Reshaping a Minibinder for a Bacterial Virulence Factor Domain

The starting design is a 67-residue minibinder that lays two helices and their connecting loop against a bacterial virulence factor domain-containing protein. Nothing here has been assayed; all structures and all effects on binding are a model's predictions.

Target sequence: MAKLISIYWRDIPSQVIAKKGRTSAKVQLSERFQVAIDKAAMRAGKQGSAEYLDDWRRSYSDCGDNLDKAASEAAEKYELEYSDDRLTLLAKAKGLDPEKENHPEIEKSNGD

Starting design: EEEEEEEILSKKEAKKLYRKRSKKLRKKLIKILGDASPSMKRRVLRKALRRLKKRLIKMAKKRKKKQ

A model of the two together, with the target as the first chain:
């Protein structure tokens, strides 16, 4: 079974890998993603080297056996999903997606 | 945010600690990012090692300041 692996630093994607056995196709997302990760990590500042590495994570899903196609299509989706404005906001938020941590609904219950 | 540093490192101790911790970082990187491209792994490692080096330099500076 082929797997699609998305590599993130916190909530910012960096690389997509379609893998089956020993064969893989890898697509590096455009430079604006790496810039956003660098800025986010810089703003996180006091994070140690081990903690910086712990924020790199992998997300898995299934994909078809055409590994090049699977990786390219997933990368294209990331390029569209993450606008320059969204990456700027993520960088300013230290790589943390507000919708994942600070839902508007949770904030509406007020700090009581 | 401020580090609690009770022990100040000599130059020799800092070099030894850098070598020890860099080996651990390399092993951790392989565990987390083994499937990533070689260029990405190299970029990530470089940034992690830079953070380690900065911390060790900071600890050495605190030794001079306290003395």
């Amino acid at each position: 079974m082929a797997k699609l692996i998305s590599i993130y630093w916190r909530d910012i994607p960096s690389q997509v890998i379609a893998k089956k056995g020993r064969t893989s196709a890898k697509v590096q997302l455009s430079e604006r993603f790496q810039v956003a990760i660098d800025k986010a990590a810089m703003r996180a500042g006091k994070q140690g080297s081990a903690e910086y590495l712990d924020d790199w994570r992998r997300s898995y899903s299934d994909c078809g056996d055409n590994l090049d196609k699977a990786a390219s299509e997933a990368a294209e989706k990331y390029e569209l999903e993450y606008s320059d404005d969204r990456l700027t906001l993520l960088a300013k938020a230290k790589g943390l997606d507000p919708e994942k941590e600070n839902h508007p609904e949770i904030e509406k219950s007020n700090g009581d | 945010e401020e580090e609690e540093e009770e022990e100040i490192l000599s130059k020799k101790e800092a070099k030894k600690l850098y070598r020890k911790r860099s080996k651990k970082l390399r092993k951790k990187l392989i565990k987390i990012l083994g499937d990533a491209s070689p260029s990405m792994k190299r970029r990530v490692l470089r940034k992690a090692l830079r953070r380690l080096k900065k911390r060790l330099i900071k600890m050495a500076k605190k030794r001079k300041k306290k003395q």

The binder's second helix lies along the target's Leu53 and Trp56, and the loop meets strand residues including Gln15, Lys19 and Lys26. The third helix runs past the target's Asp38 and Tyr52 toward the loop around Gln47. Each candidate is made from the running best and compared with it.

1. R51T shortens the binder's Arg51, which hydrogen-bonds to the target's backbone at Ala41 and Gln47 and rests against Ser49 and Tyr52. Would one anticipate weaker binding? Yes, weaker binding is predicted, and the starting design stays. Threonine only grazes the target's Gln47, Gly48 and Ser49, so it is probably too short to span this site.

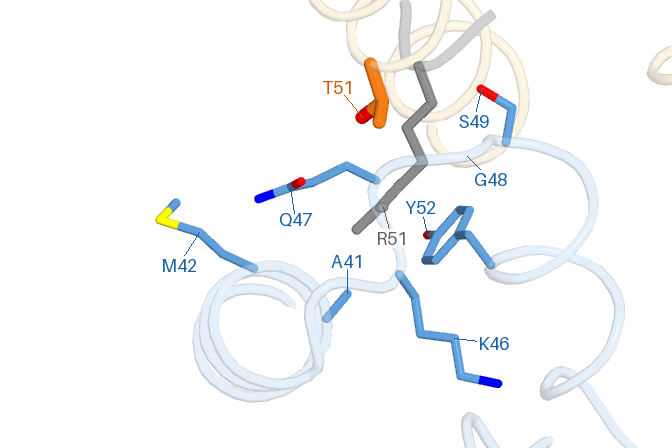
R51T beside the target's Ala41, Gln47, Ser49 and Tyr52, with the old side chain gray, the new one orange and target residues blue. These views use one predicted model apiece and draw its polar contacts as dashes; the text goes by what most predictions agree on, which may be fewer bonds.

2. This candidate combines K28F, L33I, A48L and L52S. The binder's Lys28 meets the target's Leu53 and pairs with Asp54, Leu33 touches Ile7 and Trp56, Ala48 sits against Tyr52 and Leu53, and Leu52 skims Ser49. Would a colleague be right to expect poorer binding? Yes, predicted binding is far poorer, and the candidate is dropped. It has no reliable placement on the target. Crowding at position 48 or the lost salt bridge could contribute.

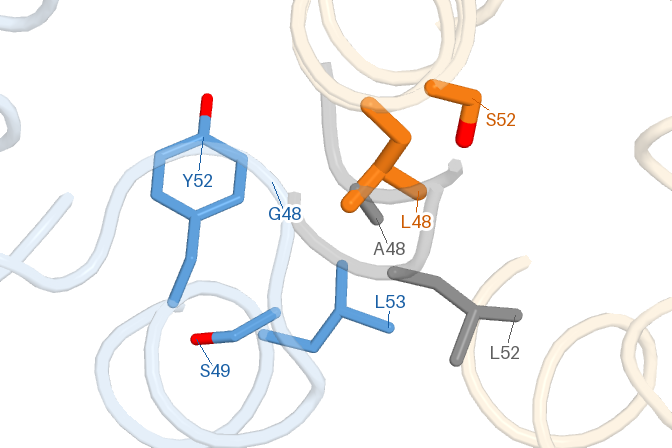
A48L and L52S near the target's Ser49, Tyr52 and Leu53.

3. Next come L25I, L33M, A36L and S37D. The binder's Leu25 touches the target's Ser49 and Leu53, Leu33 touches Ile7 and Trp56, Ala36 hovers near the strands, and Ser37 hydrogen-bonds to Gln15. Does this set improve or worsen binding? It worsens predicted binding greatly and is discarded. With no dependable complex to inspect, disruption of the loop's bonds to the target's Gln15 is only one possible cause.

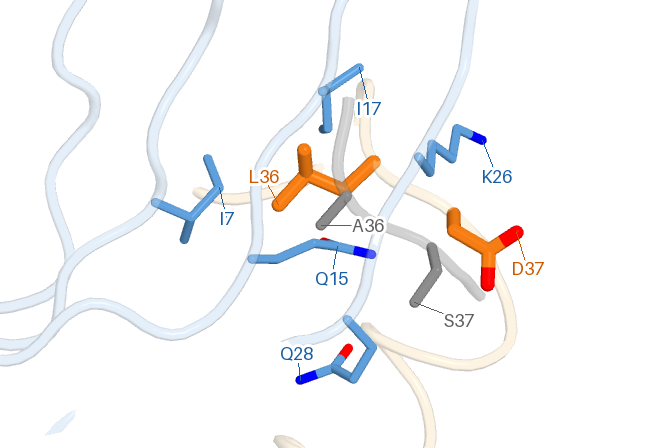
A36L and S37D near the target's Ile7, Gln15, Ile17 and Lys26.

4. L33R and A36E add charges to the binder, where Leu33 contacts the target's Ile7 and Trp56 and Ala36 brushes Ile7, Gln15, Ile17 and Lys26. Do they compromise recognition? Yes, severely in the prediction, so neither is kept. No convincing arrangement emerges. Burying charge against largely nonpolar residues is costly, which may explain the result, though neither mutation is tried alone.

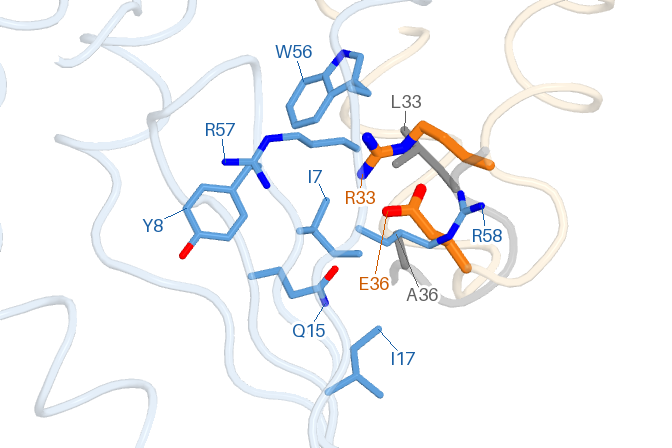
L33R and A36E near the target's Ile7, Gln15, Ile17 and Trp56.

5. M40L replaces the binder's Met40, which lies against the target's Ile7, Gln15 and Trp56. True or false: this costs some binding. False; predicted binding improves, and this becomes the running best. Leucine retains only Gln15, and the binder's Leu29 loosens from the target's Leu53, so the contacts do not explain the gain. Leucine's lower flexibility may help.

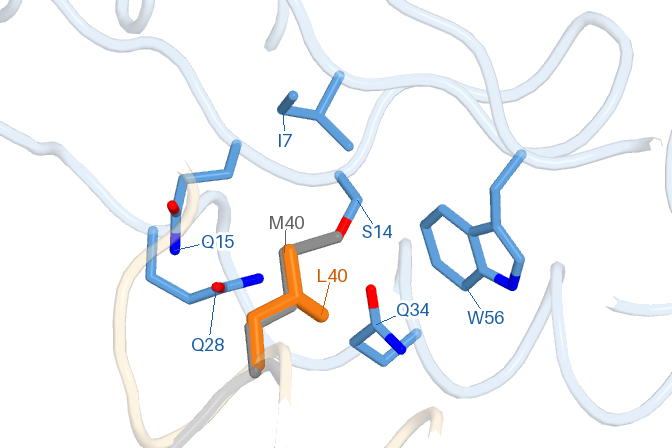
M40L among the target's Ile7, Gln15 and Trp56.

6. L25W, L29R, L40Q and R55Y arrive together. The binder's Leu25 rests on the target's Ser49 and Leu53, and Leu40 on Gln15, while Leu29 and Arg55 just graze Leu53 and Gly48, respectively. Should we worry about binding? Yes, it is predicted to be much worse, and the running best stands. The binder finds no trustworthy position, perhaps because leucines facing the target give way to bulky or polar side chains.

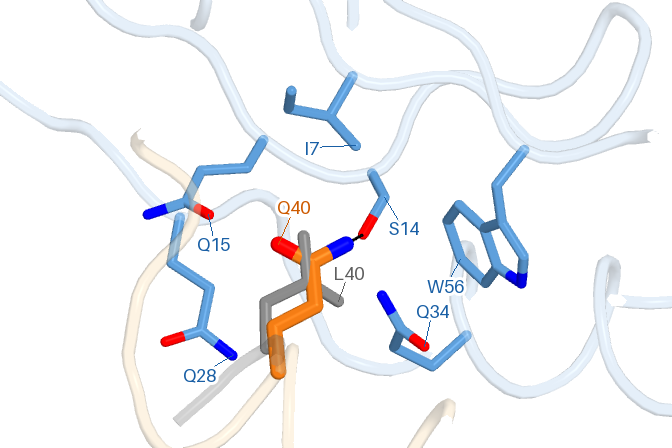
L40Q near the target's Ile7, Gln15 and Trp56.

7. R55K keeps the positive charge of the binder's Arg55, which only skims the target's Gly48. Would one expect weaker binding? No, comparable binding is expected, and the mutation is not adopted. Lysine makes no lasting contact, while the binder's Leu29 returns to the target's Leu53. Position 55 seems to contribute little in this design.

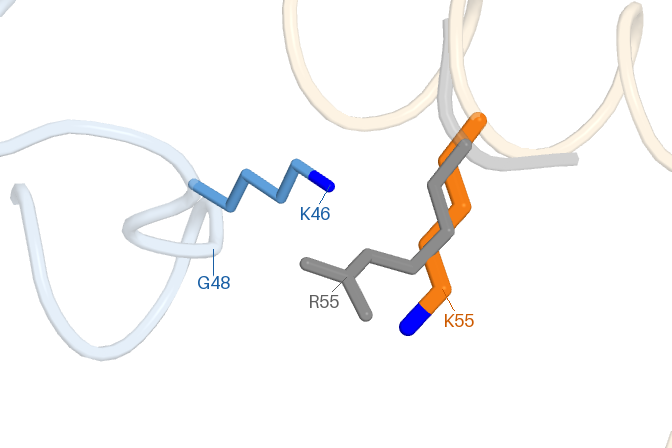
R55K near the target's Lys46 and Gly48.

8. I32V trims the binder's Ile32, which touches the target's Leu53 and Trp56 and forms a backbone hydrogen bond with Arg58. Is a colleague right to suspect poorer binding? No, predicted binding is about the same, and isoleucine stays. Valine keeps Trp56 and the backbone bond but gives up Leu53, and the binder's Leu33 loses the target's Ile7. Those lost contacts appear dispensable here.

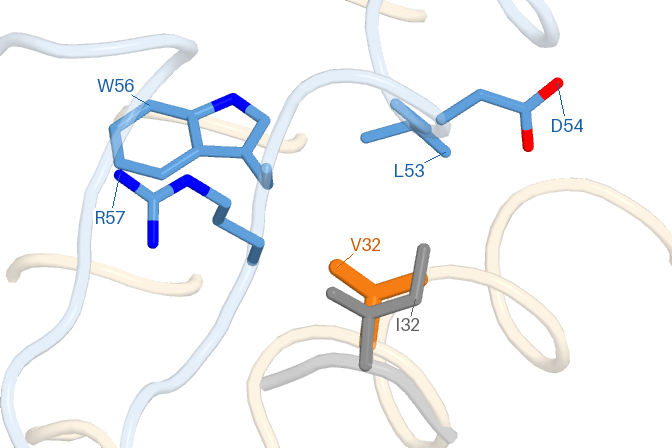
I32V beside the target's Leu53, Asp54 and Trp56.

9. I32H, D35Y, L40W and A48F all introduce rings. The binder's Ile32 lies against the target's Leu53 and Trp56, Asp35 forms salt bridges with Lys19 and Arg58, Leu40 meets Gln15, and Ala48 meets Tyr52 and Leu53. Does binding improve or worsen? It worsens sharply in the model, and all are dropped. No credible complex forms. Overfilling the interface and removing the loop's negative charge are both plausible causes.

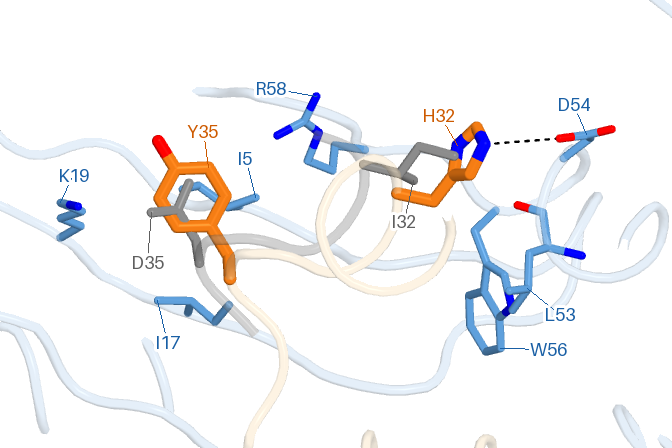
D35Y and I32H near the target's Lys19, Leu53, Trp56 and Arg58.

10. E1Q changes the binder's first residue, which has no stable target contact, and I32K changes the isoleucine against the target's Leu53 and Trp56. Is recognition compromised? No, it is predicted to improve, and both mutations enter the running best. The binder's Lys32 keeps those contacts and the backbone bond to Arg58, and also reaches the target's Asp54, hydrogen-bonding to its backbone. Elsewhere, the binder's Leu40 gains the target's Ile7 as Leu33 loses it, and Asp35 loses its salt bridge to Arg58. Lysine's nonpolar stem and charged tip plausibly suit this spot, but although Gln1 stays clear of the target, the mutations' effects cannot be separated.

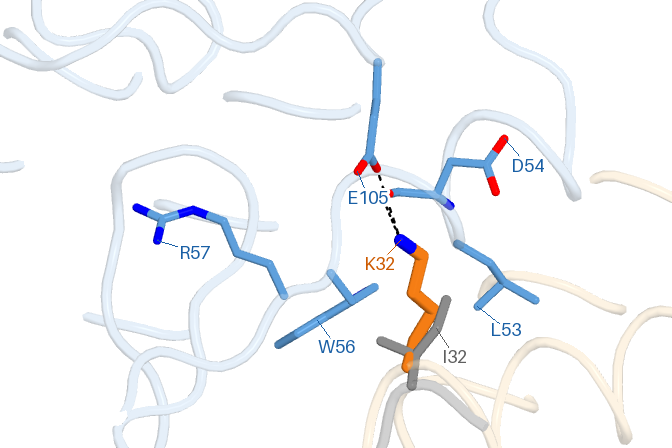
I32K beside the target's Leu53, Asp54 and Trp56.

11. K28L and R51F remove positive charges from the binder. Lys28 touches the target's Ala50 and Leu53 and pairs with Asp54, while Arg51 bonds to the backbone of Ala41 and Gln47. True or false: some binding is lost. False; predicted binding is roughly unchanged, and neither is carried forward. Leucine keeps Ala50 and Leu53 without the salt bridge, and phenylalanine settles against the target's Ala41, Ser49 and Tyr52. Nonpolar contact may substitute for the polar bonds, or opposing effects may cancel.

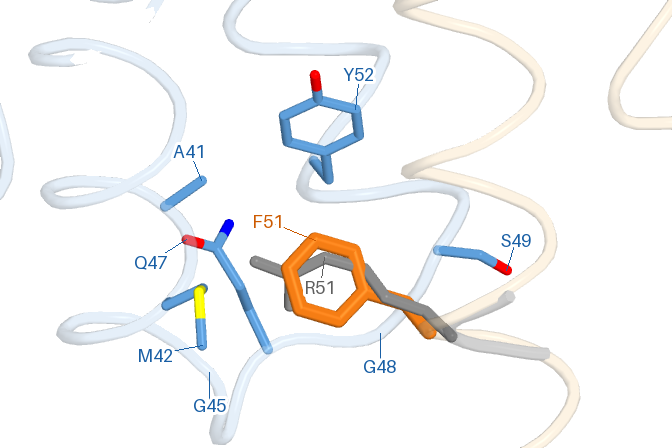
R51F near the target's Ala41, Ser49 and Tyr52.

12. A36V enlarges the binder's Ala36, which lightly brushes the target's Ile7, Gln15, Ile17 and Lys26. Is there cause for worry? No, the model leaves binding about where it was, and alanine is retained. Valine reaches the target's Ile7 and the binder's Asp35 gains a salt bridge to Lys26, but Leu40 loses Ile7. This looks like an even trade.

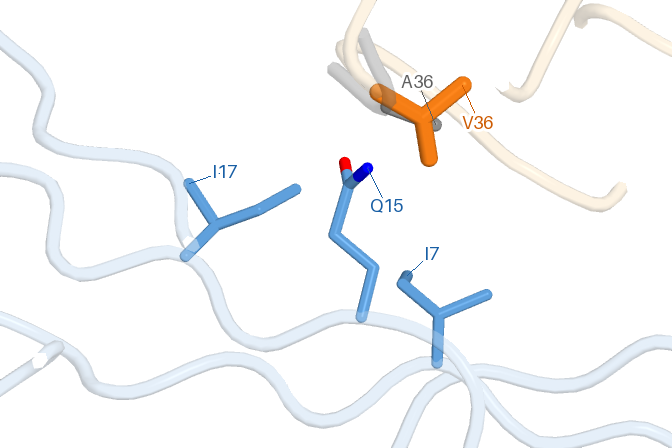
A36V near the target's Ile7, Gln15 and Ile17.

13. L29F and R43D alter the binder's Leu29, against the target's Leu53, and Arg43, which pairs with the target's Glu31 and Asp38 and touches Gln34. Would one anticipate weaker binding? Yes, it is predicted to weaken, so the running best holds. Phenylalanine still meets Leu53, but aspartate loses the salt bridges and only skims Gln34. The binder's Lys32 also slips from the target's Leu53, Trp56 and Arg58. An acid facing acids is a likely culprit, though L29F may share the blame.

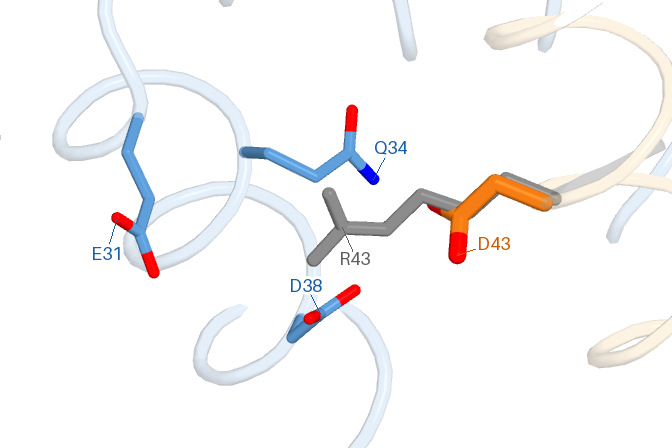
R43D facing the target's Glu31, Gln34 and Asp38.

14. Consider K32W, G34T, L40Y and A48H. The binder's Lys32 engages the target's Leu53, Asp54 and Trp56, Gly34 grazes Arg58, Leu40 touches Ile7 and Gln15, and Ala48 touches Tyr52 and Leu53. Is a colleague right to predict poorer binding? Yes, modelled binding is far poorer, and the candidate is set aside. Its placement is too uncertain to read contacts from. The rings may not fit, and replacing glycine may strain the loop.

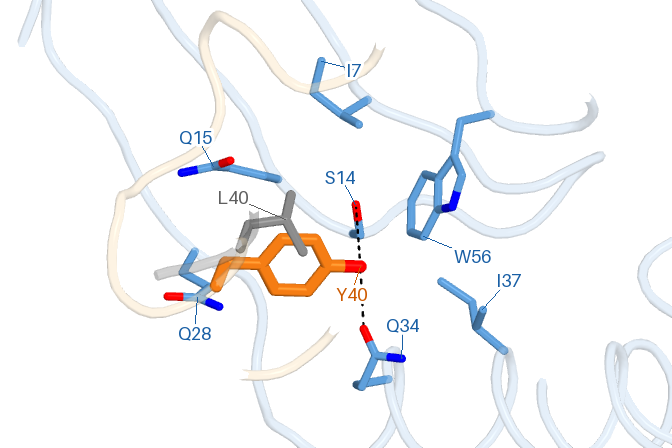
L40Y near the target's Ile7, Gln15 and Trp56.

15. This candidate carries K28M, L33F, R43L and R51E. The binder's Lys28 pairs with the target's Asp54, Leu33 touches Trp56, Arg43 pairs with Glu31 and Asp38, and Arg51 bonds to the backbone of Ala41 and Gln47. Do these help or hurt binding? They hurt predicted binding badly, and none is kept. The model cannot settle on a complex. Stripping positive charge from a face that meets acidic residues may be responsible, as may crowding at position 33.

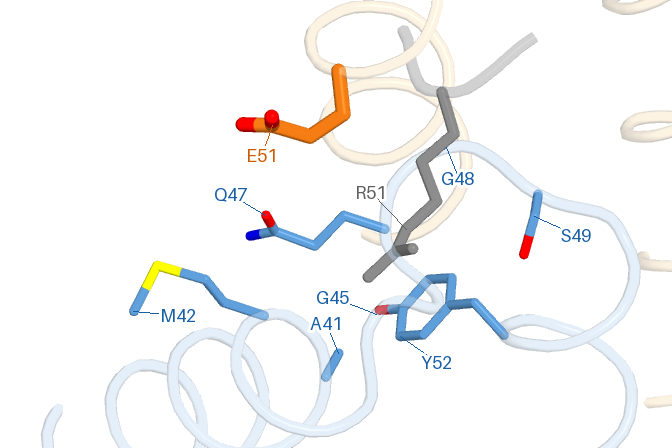
R51E near the target's Ala41, Gln47, Ser49 and Tyr52.

16. E3D, L25A, K47R and R51F are combined. The binder's Glu3 has no persistent contact, Leu25 touches the target's Ser49, Ala50 and Leu53, Lys47 pairs with Asp38 and touches Tyr52, and Arg51 bonds to the backbone of Ala41 and Gln47. Does recognition suffer? No, predicted recognition improves, and this becomes the running best. The binder's Phe51 nestles among the target's Ala41, Met42, Gln47, Gly48 and Tyr52, while Arg47 keeps the salt bridge and lies more closely against Asp38. The binder's Arg55 gains a hydrogen bond to the target's Lys46 backbone, Ala25 makes only faint contact, and Asp3 makes none that lasts. A snugger third helix may explain the gain, but no single mutation can claim it, especially as R51F brought no net benefit alongside K28L.

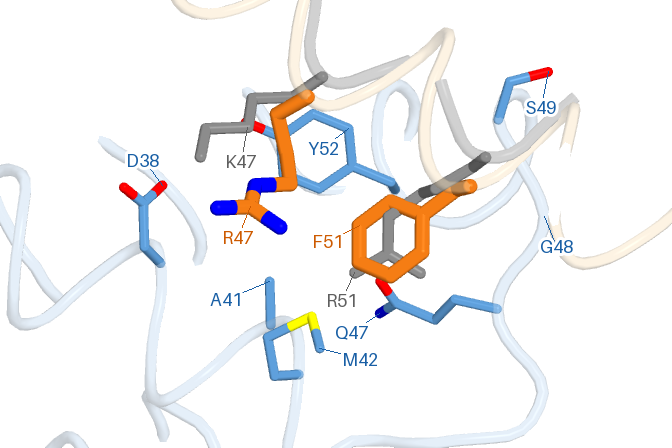
R51F and K47R near the target's Asp38, Ala41, Met42, Gln47 and Tyr52.

That candidate is the best overall. It carries E1Q, E3D, L25A, I32K, M40L, K47R and R51F, has a confidently modelled interface, and is predicted to bind far better than the starting design.

Final design: QEDEEEEILSKKEAKKLYRKRSKKARKKLIKKLGDASPSLKRRVLRRALRFLKKRLIKMAKKRKKKQ

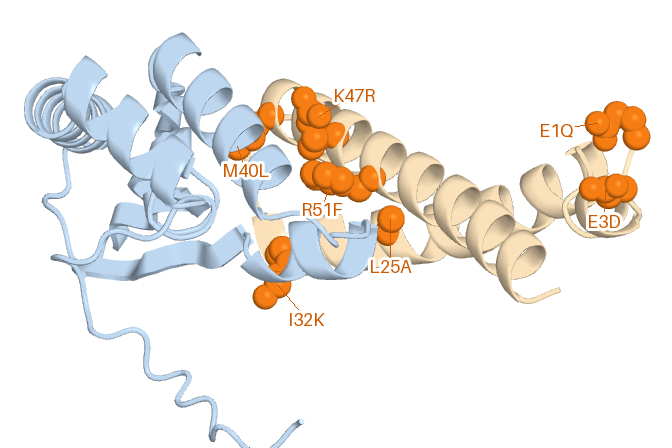
The whole final complex, with the target pale blue, the binder pale orange and side chains that differ from the start as orange spheres.

The predictions favor a binder that covers the target's Ile7, Tyr52, Leu53 and Trp56 with modest nonpolar side chains: leucine at binder positions 29, 33 and 40, valine at 44 and alanine at 48. Around these, they favor positive residues facing the target's acids, with Arg43 toward Glu31, Arg47 toward Asp38, and Lys28 and Lys32 toward Asp54. Binder position 51 seems to need a large side chain, arginine or phenylalanine, reaching the target's Ala41 and Tyr52. In the loop, the best design keeps Asp35 paired with the target's Lys19 and Ser37 bonded to Gln15.

The predictions disfavor threonine at binder position 51 and, less certainly, an acid at 43. Every candidate that replaces Leu33, enlarges Ala48, or puts a ring at 32 or 40 fares far worse in the model. Those changes always come with other mutations, so they are grounds for caution rather than established rules.